# Side-chain substitutions in a nanobody directed at an SGNH hydrolase-type esterase

The target was an SGNH hydrolase-type esterase domain-containing protein from Micrococcales.

Target sequence: MPAQPSAPQVRVTVYGSCVARDTMDLAGGDRFDVVAYIARQSLLSAGHDAAARFPADAQIDSEFQRRMMTGDFAGNLEQRLAEAAPETDVLLWDLADERHGVHLFDDGGVVTRSIDIVRVPEVVAAVDGARHLPFGTDEHFALWAPRAEHLRDVLTELGLLEKTIVLQVPWALVTTDGKSTPWSMGTSAREANAAYHRYYERLRELGFTIIELQPLGVLADPEHRWGLAPFHYTREVYEEITTRVFAQLDARREGTGQSGGAGESGAGE

Starting nanobody, numbered sequentially along the chain: DVQLQESGGGLVQAGGSLRLSCAASGSIDDFLIVGWWRQAPGKEREFVARINSYGIIHLADSVKGRFTISIDSAENTLALQMNRLKPEDTAVYYCFAFDDQRYWGQGTQVTVSS

This is the structural model for those sequences.
């Protein structure tokens, strides 16, 4: 039987990937209790069912990866959020998995082009007939922006909107040793940060609370557990995110929440 | 579906020691977090100890210096070594694991007599 954690831990649902997860693992300490983690899933997949396309014979050793892939094929984001809502004190949302784009099928199904798919031949075959829609293109954003508005409405219905914090952490331009970060999926950190800009601005227009870190305060760690990438940060970056999350939660507890950018004053709301 | 089974609970005098074990149906090394929680009669369940996927250990302040959490990968078990037990440690102890959702064991009773 599930049990509730004792105070003072904050119960966290994560919609995202390594940015929010590593924040919890490296900087969250005893203060966070992660109760749900929804990864490998673009917002474009939500409600756009392709479950019938998932190969029953796929050989996937990790049950976690199987659940993430089958959930994405089913477009199950809203179901997962509804299940987590009663136990959620804060929802952390990062857009890292959007970077992959999606597979679009002629029948309207959508599957996230996640890194896990490329390692499973049966799943690769299952998405072969789809069109790839890259992140950051005008077409991707045109489809994504209305889905972000829909998600806001879903979060409102679930009582989660005021509990949601979007994590806007730029891709690091440099590593701790001063070298430029490598490109990821053919995209430099500078190009990626430019591409993400309108997505975050759309979320601001929709009224989401966003924690934004500045590029000067963000470095990649060549020794990161997941390897060097512009979105694999130093511990100090994750500590700053944690500090701002708690500042935002403290402000909400005092009955005052305001939207705002990143900075030394903490989350604007 | 993941199954967690605790063992090693029992009655011990104050100042004594117990070692709890938790066996998992899947590989314990595949979880993002494994740990222990406890629930005393009439109280809410409270955090005791955890190990995350980075190998970072967190212990509740009330048990620091007395309890040790560890993974035995060869036996596929999570352990909680509890030393210098106090009557306040009396509780049902639950094994806990997390990957994308939470899994709980059935609990094992620890009773510390004064």
């Amino acid at each position: 039987m599930p049990a509730q954690p004792s105070a003072p831990q904050v119960r966290v649902t994560v919609y995202g990937s390594c940015v929010a997860r590593d924040t919890m693992d490296l900087a969250g300490g005893d203060r966070f209790d992660v109760v749900a983690y929804i990864a490998r899933q673009s917002l474009l997949s939500a409600g756009h069912d392709a479950a019938a396309r998932f190969p029953a014979d796929a050989q996937i050793d990790s049950e976690f990866q199987r659940r993430m892939m089958t959930g994405d094929f089913a477009g199950n984001l809203e179901q997962r959020l509804a299940e987590a809502a009663p136990e959620t004190d804060v929802l952390l949302w990062d857009l890292a998995d959007e970077r992959h784009g999606v597979h679009l099928f002629d029948d309207g199904g959508v599957v996230t082009r996640s890194i896990d798919i490329v390692r499973v031949p049966e799943v690769v075959a299952a998405v072969d007939g789809a069109r790839h829609l890259p992140f950051g293109t005008d077409e991707h954003f045109a489809l994504w922006a209305p889905r972000a508005e829909h998600l806001r409405d879903v979060l409102t219905e679930l009582g989660l909107l005021e509990k949601t914090i979007v994590l806007q952490v730029p891709w690091a331009l440099v590593t701790t040793d001063g070298k430029s970060t490598p490109w990821s999926m053919g995209t430099s950190a500078r190009e990626a940060n430019a591409a993400y800009h309108r997505y975050y601005e759309r979320l601001r227009e929709l009224g989401f609370t966003i924690i934004e870190l500045q590029p000067l305060g963000v470095l990649a760690d060549p020794e990161h557990r997941w390897g060097l990438a512009p979105f694999h940060y130093t511990r100090e970056v994750y500590e700053e995110i944690t500090t701002r999350v708690f500042a935002q939660l403290d402000a909400r507890r005092e009955g005052t929440g305001q939207s705002g950018g990143a900075g030394e004053s903490g989350a604007g709301e | 579906d993941v199954q967690l089974q605790e063992s090693g609970g029992g009655l011990v005098q104050a100042g004594g020691s117990l070692r709890l074990s938790c066996a998992a149906s899947g590989s314990i090394d595949d979880f993002l977090i494994v740990g222990w929680w406890r629930q005393a009669p009439g109280k809410e369940r409270e955090f005791v100890a955890r190990i995350n996927s980075y190998g970072i250990i967190h212990l509740a302040d009330s048990v620091k210096g007395r309890f040790t959490i560890s993974i035995d990968s060869a036996e596929n078990t999570l352990a909680l070594q509890m030393n210098r037990l106090k009557p306040e440690d009396t509780a049902v102890y639950y094994c806990f694991a997390f990957d994308d959702q939470r899994y709980w064991g059935q609990g094992t009773q620890v009773t510390v007599s004064s």

All structures and effects described here were predicted by computation, and none was measured experimentally.

Mutant 1. In the L32F variant, the predicted interaction with the target was greatly strengthened. The original leucine, in CDR1 of the binder, had rested against target Y37. Phenylalanine kept that contact and also reached target R21 and F64. The gain probably arose because a broad, flat ring could cover more of this surface, which offered both aromatic partners and an arginine. The L32F design became the parent, the best design so far and the basis for further substitutions.

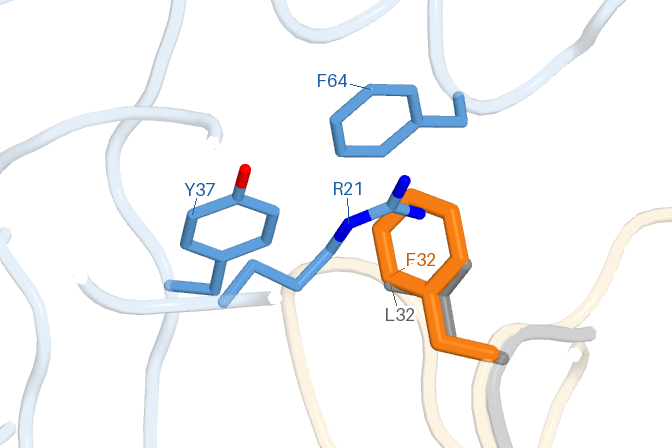
L32F beside target R21, Y37 and F64, with the old side chain in gray, the new one in orange and target residues in blue. Each close-up shows one of several predicted models, with close polar atoms joined by dashes; only those that persist from model to model count as bonds in the text.

Mutant 2. According to the calculation, S53G together with Y54F appeared to compromise binding severely. In the parent's CDR2, the backbone of S53 was hydrogen-bonded to target R225, while Y54 formed a hydrogen bond with target D22 and lay against D25, L26 and R225. The mutant could not be placed reliably on the target, so its contacts were unknown. Glycine may have loosened the loop, and phenylalanine lacked the hydroxyl suited to D22, but this pair alone could not apportion the loss. The parent was retained.

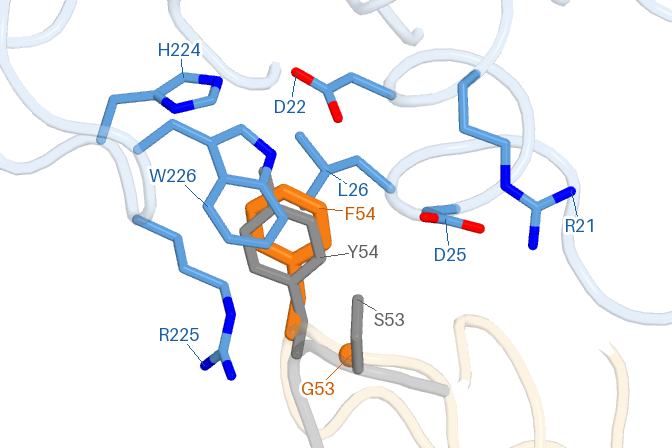
S53G and Y54F, shown with target R21, D22, D25, L26, H224, R225 and W226.

Mutant 3. In terms of predicted binding, H58L was a step backward from the parent. This CDR2 histidine had lain against target G29 and D30 and formed a hydrogen bond with the D30 backbone. Leucine kept only the packing against D30. A branched hydrocarbon was presumably a poor match for a loop presenting backbone polar groups and a carboxylate, and the substitution was discarded.

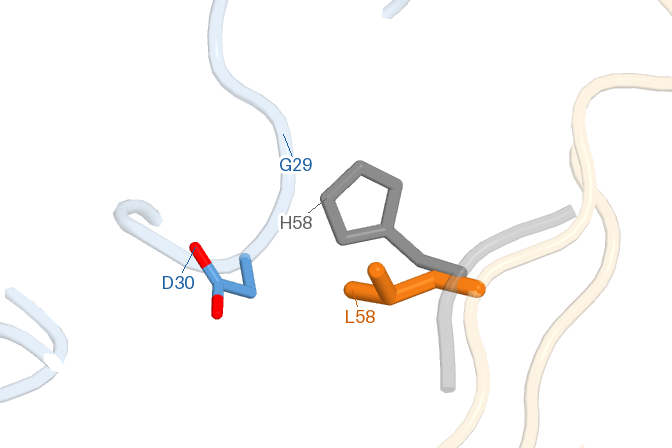
H58L next to target G29 and D30.

Mutant 4. Two substitutions were made together, Y54G and D100L, and the computed outcome was a steep decline in binding. In the parent, D100 of CDR3 formed salt bridges with target R67 and R80 and nestled against Y37, F64 and M68, while its backbone was hydrogen-bonded to R80 and to the Y37 backbone. Leucine removed the charge facing the arginines, and glycine removed the ring that had lain on target D25, L26 and R225. No dependable model of the complex emerged. Either change could have been responsible, and neither was kept.

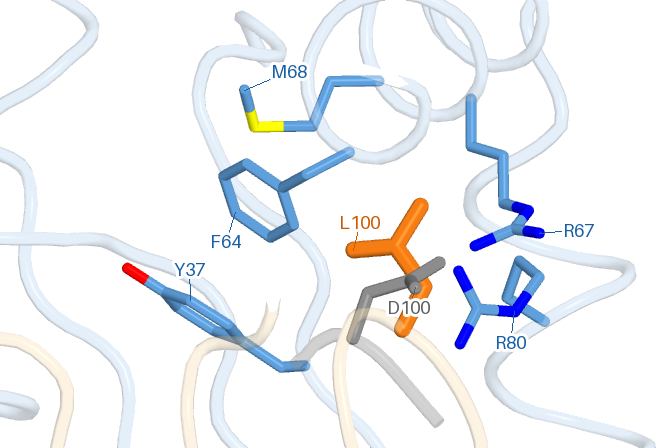
D100L among target Y37, F64, R67, M68 and R80.

Mutant 5. The modeled complex suggested that D100E with Q101S, both in CDR3, greatly loosened binding relative to the parent. Glutamate preserved both salt bridges and the backbone hydrogen bonds, although its packing shifted away from target Y37 and toward R67. Binder Q101 had only grazed target V35 and R67, whereas serine formed a hydrogen bond with R80. These contacts did not explain so large a loss. The longer acid may have fitted less well, but its effect could not be separated from that of the serine. The parent was unchanged.

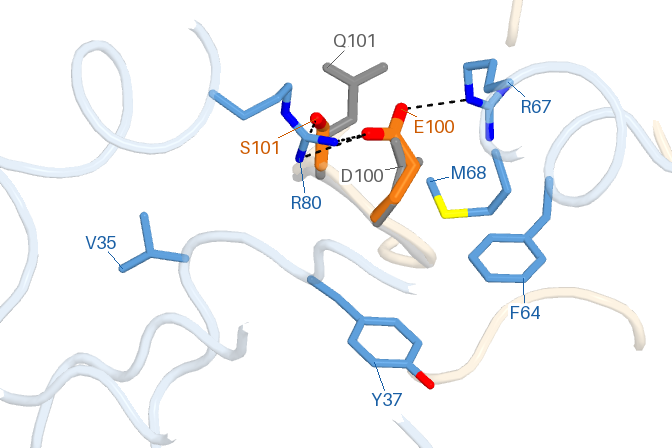
D100E and Q101S, shown with target V35, Y37, F64, R67, M68 and R80.

Mutant 6. Modeled next was S53G alone, and it appeared to impair binding. The binder's backbone hydrogen bond to target R225 survived, so the cause may have been greater loop flexibility or the loss of side-chain bulk. The decline was milder than in mutant 2, which implied that Y54F had added to the damage there. Serine was retained.

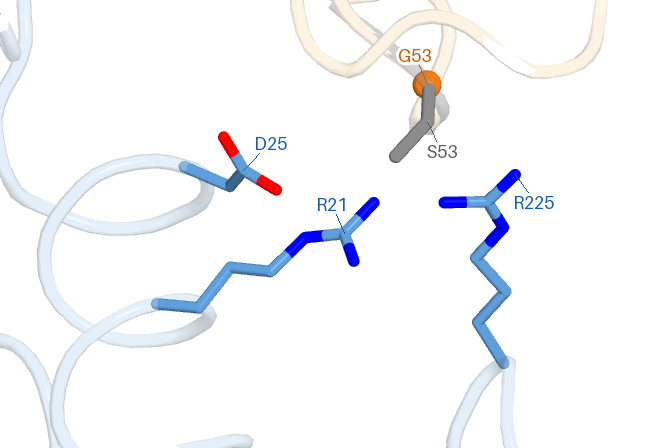
S53G near target R21, D25 and R225.

Mutant 7. In the H58E variant, the predicted interaction with the target was preserved. Glutamate still lay against target G29, but it gave up the hydrogen bond to the D30 backbone and brought a like charge close to that residue. Since this carried no evident cost, loss of the hydrogen bond was unlikely to be the whole explanation for H58L. Polarity or contact with G29 may have mattered more. With nothing gained, the parent was kept.

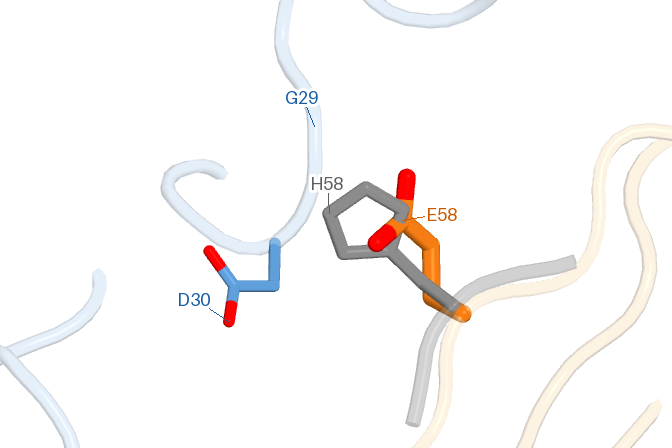
H58E next to target G29 and D30.

Mutant 8. By calculation, L59N appeared to be neutral for binding. The leucine, in CDR2, had only brushed target D30, and asparagine made no persistent contact. The position evidently lay at the margin of the interface, where exchanging a nonpolar side chain for a polar one mattered little. The substitution was not adopted.

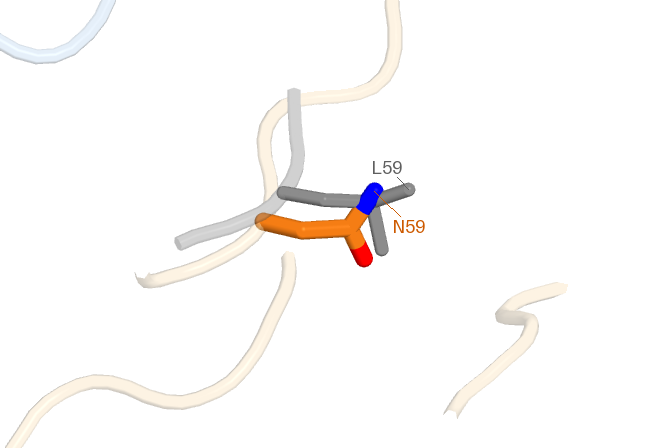
L59N, with no target residue near enough to be drawn.

Mutant 9. For predicted binding, Y54H ranked below the parent. Histidine reproduced the hydrogen bond to target D22 and the packing against D25, L26 and R225, and binder I33 gained a contact with target V34. The contacts therefore did not account for the decline. Taken with mutant 2, the result suggested that the site preferred a large ring and a hydrogen-bond donor together, as tyrosine provided. Y54 stayed.

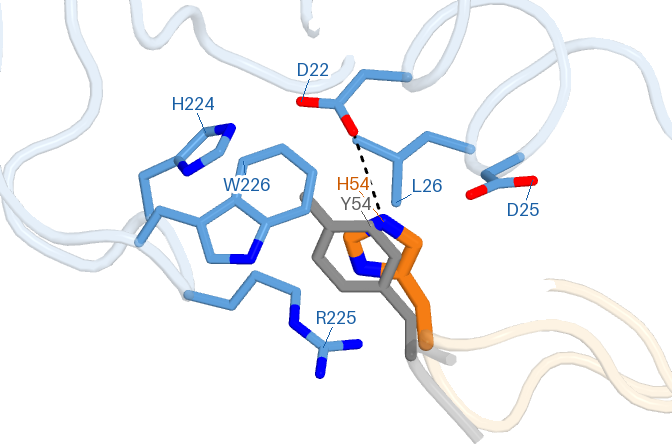
Y54H among target D22, D25, L26, H224, R225 and W226.

Mutant 10. The substitution D99S was made in CDR3, and the computed outcome was an improvement in binding. Aspartate had lain against target F64 and formed a salt bridge with R67. Serine kept the F64 contact and met R67 with a hydrogen bond instead, while binder D100 lost its salt bridge to target R80. A tally of ion pairs would thus have pointed the other way. Possibly a small neutral group was easier to bury beside F64 than a carboxylate, particularly with another acid next to it. This mutant, carrying L32F and D99S, became the parent.

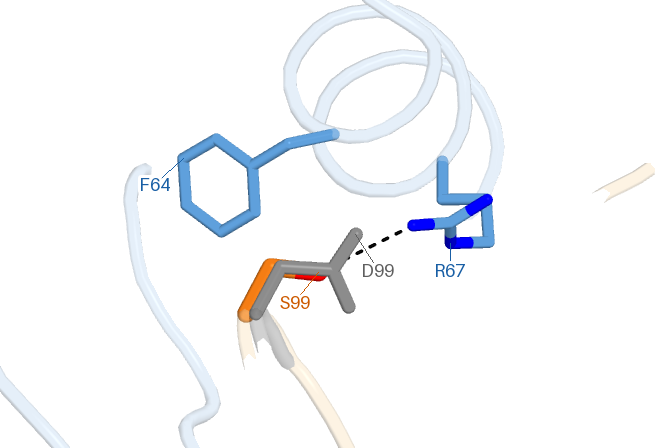
D99S beside target F64 and R67.

Mutant 11. The model indicated that R50T loosened binding relative to the new parent. The long CDR2 arginine had donated hydrogen bonds to the backbone of target G29 and F32. Threonine made no lasting contact, presumably because it was too short to span the gap. Arginine was retained.

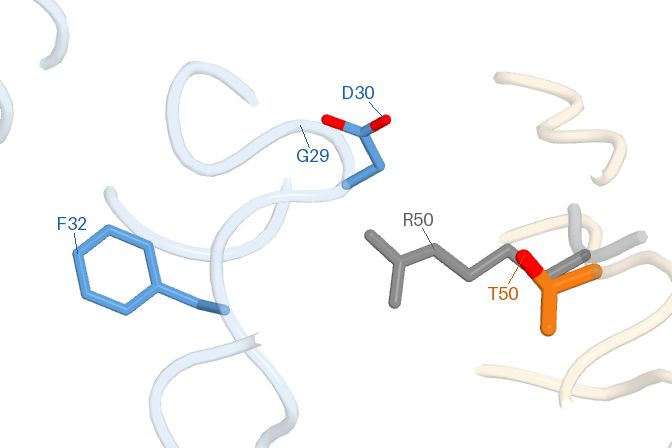
R50T, shown with target G29, D30 and F32.

Mutant 12. F98I was modeled in CDR3, and it appeared to impair binding greatly. Phenylalanine had stretched across target V34, V35, A36 and Y37, whereas isoleucine touched only V34. Hydrophobicity alone was apparently insufficient, as the shorter, branched side chain could not cover this largely nonpolar stretch. The substitution was rejected.

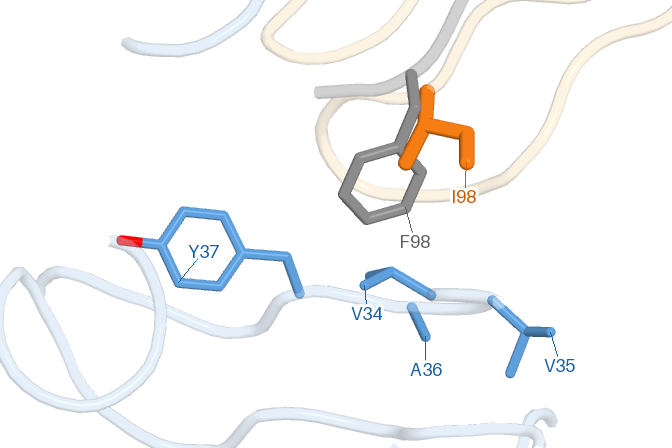
F98I against target V34, V35, A36 and Y37.

Mutant 13. In the variant combining I33T and S53I, the predicted interaction with the target was strengthened. At CDR2 position 53, isoleucine kept the backbone hydrogen bond to target R225 and added packing against R225 and W226. At CDR1 position 33, the original isoleucine had made no stable contact, and threonine only skimmed target D25. Binder R50 also acquired a salt bridge to target D33. The added nonpolar contact was a plausible source of the gain, consistent with the loss seen for S53G, but neither substitution was tested alone. Both were carried into the new parent.

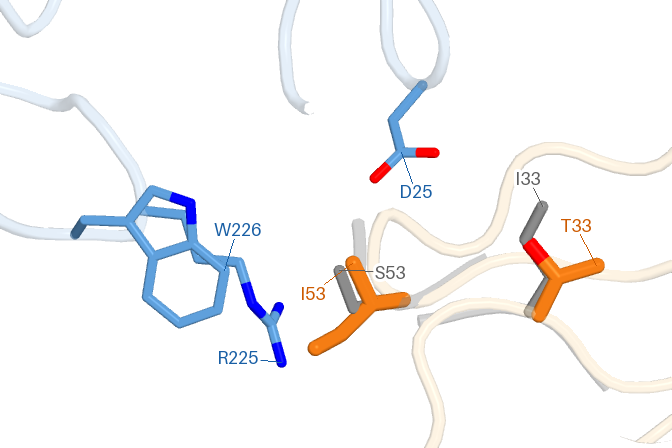
I33T and S53I, shown with target D25, R225 and W226.

Mutant 14. In the calculation, H58Q appeared to leave binding unaffected. In this parent, histidine was hydrogen-bonded to the backbone of target G29 and lay against G29 and D30, and glutamine did the same. A new salt bridge between binder R102 and target E87 brought no evident benefit. The result again suggested tolerance of polar side chains at position 58, and histidine was kept.

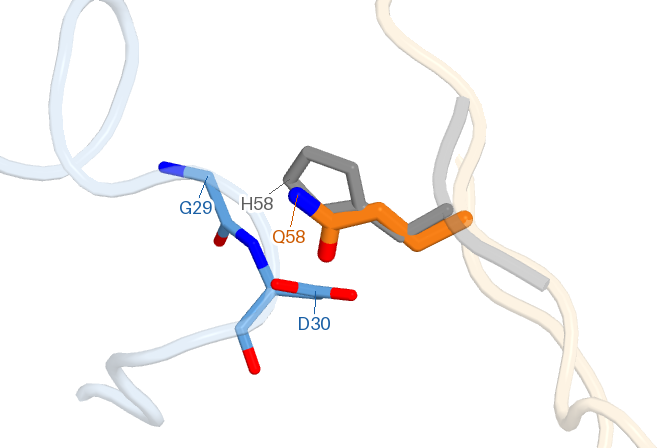
H58Q next to target G29 and D30.

The best design overall was mutant 13, which carried L32F, I33T, S53I and D99S. Its interface was modeled with confidence, and its predicted binding was far better than that of the starting nanobody.

Final sequence: DVQLQESGGGLVQAGGSLRLSCAASGSIDDFFTVGWWRQAPGKEREFVARINIYGIIHLADSVKGRFTISIDSAENTLALQMNRLKPEDTAVYYCFAFSDQRYWGQGTQVTVSS

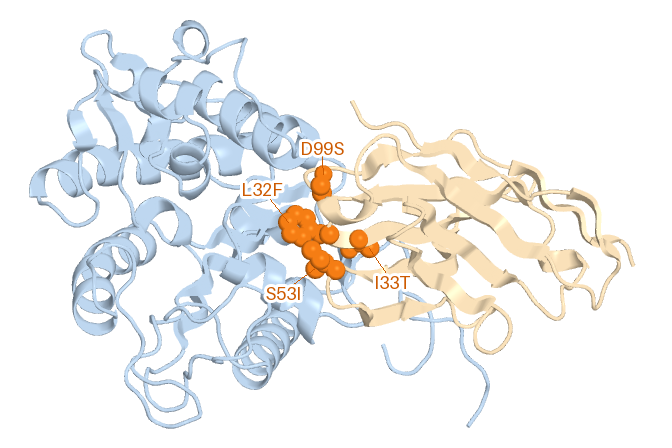
The final complex, with the target in pale blue, the binder in pale orange and side chains that differ from the start as orange spheres.

The predictions favored aromatic rings at three binder positions: F32 against target R21, Y37, F64 and W226; F98 along target V34 to Y37; and Y54, hydrogen-bonded to target D22 and W226. They also favored a long hydrogen-bond donor at binder position 50, where arginine reached the target backbone and D33, and a small neutral serine at 99, beside target F64 and R67. Isoleucine at 53, against target R225 and W226, was favored in combination with T33. Aspartate at 100, paired with target R67, was best left in place, although it was only ever replaced in double mutants. Binder position 58 accepted the polar residues tried, and 59 tolerated asparagine. The changes to avoid were smaller side chains at 50, 54 or 98, glycine at 53, leucine at 58, and the D100E and Q101S pair.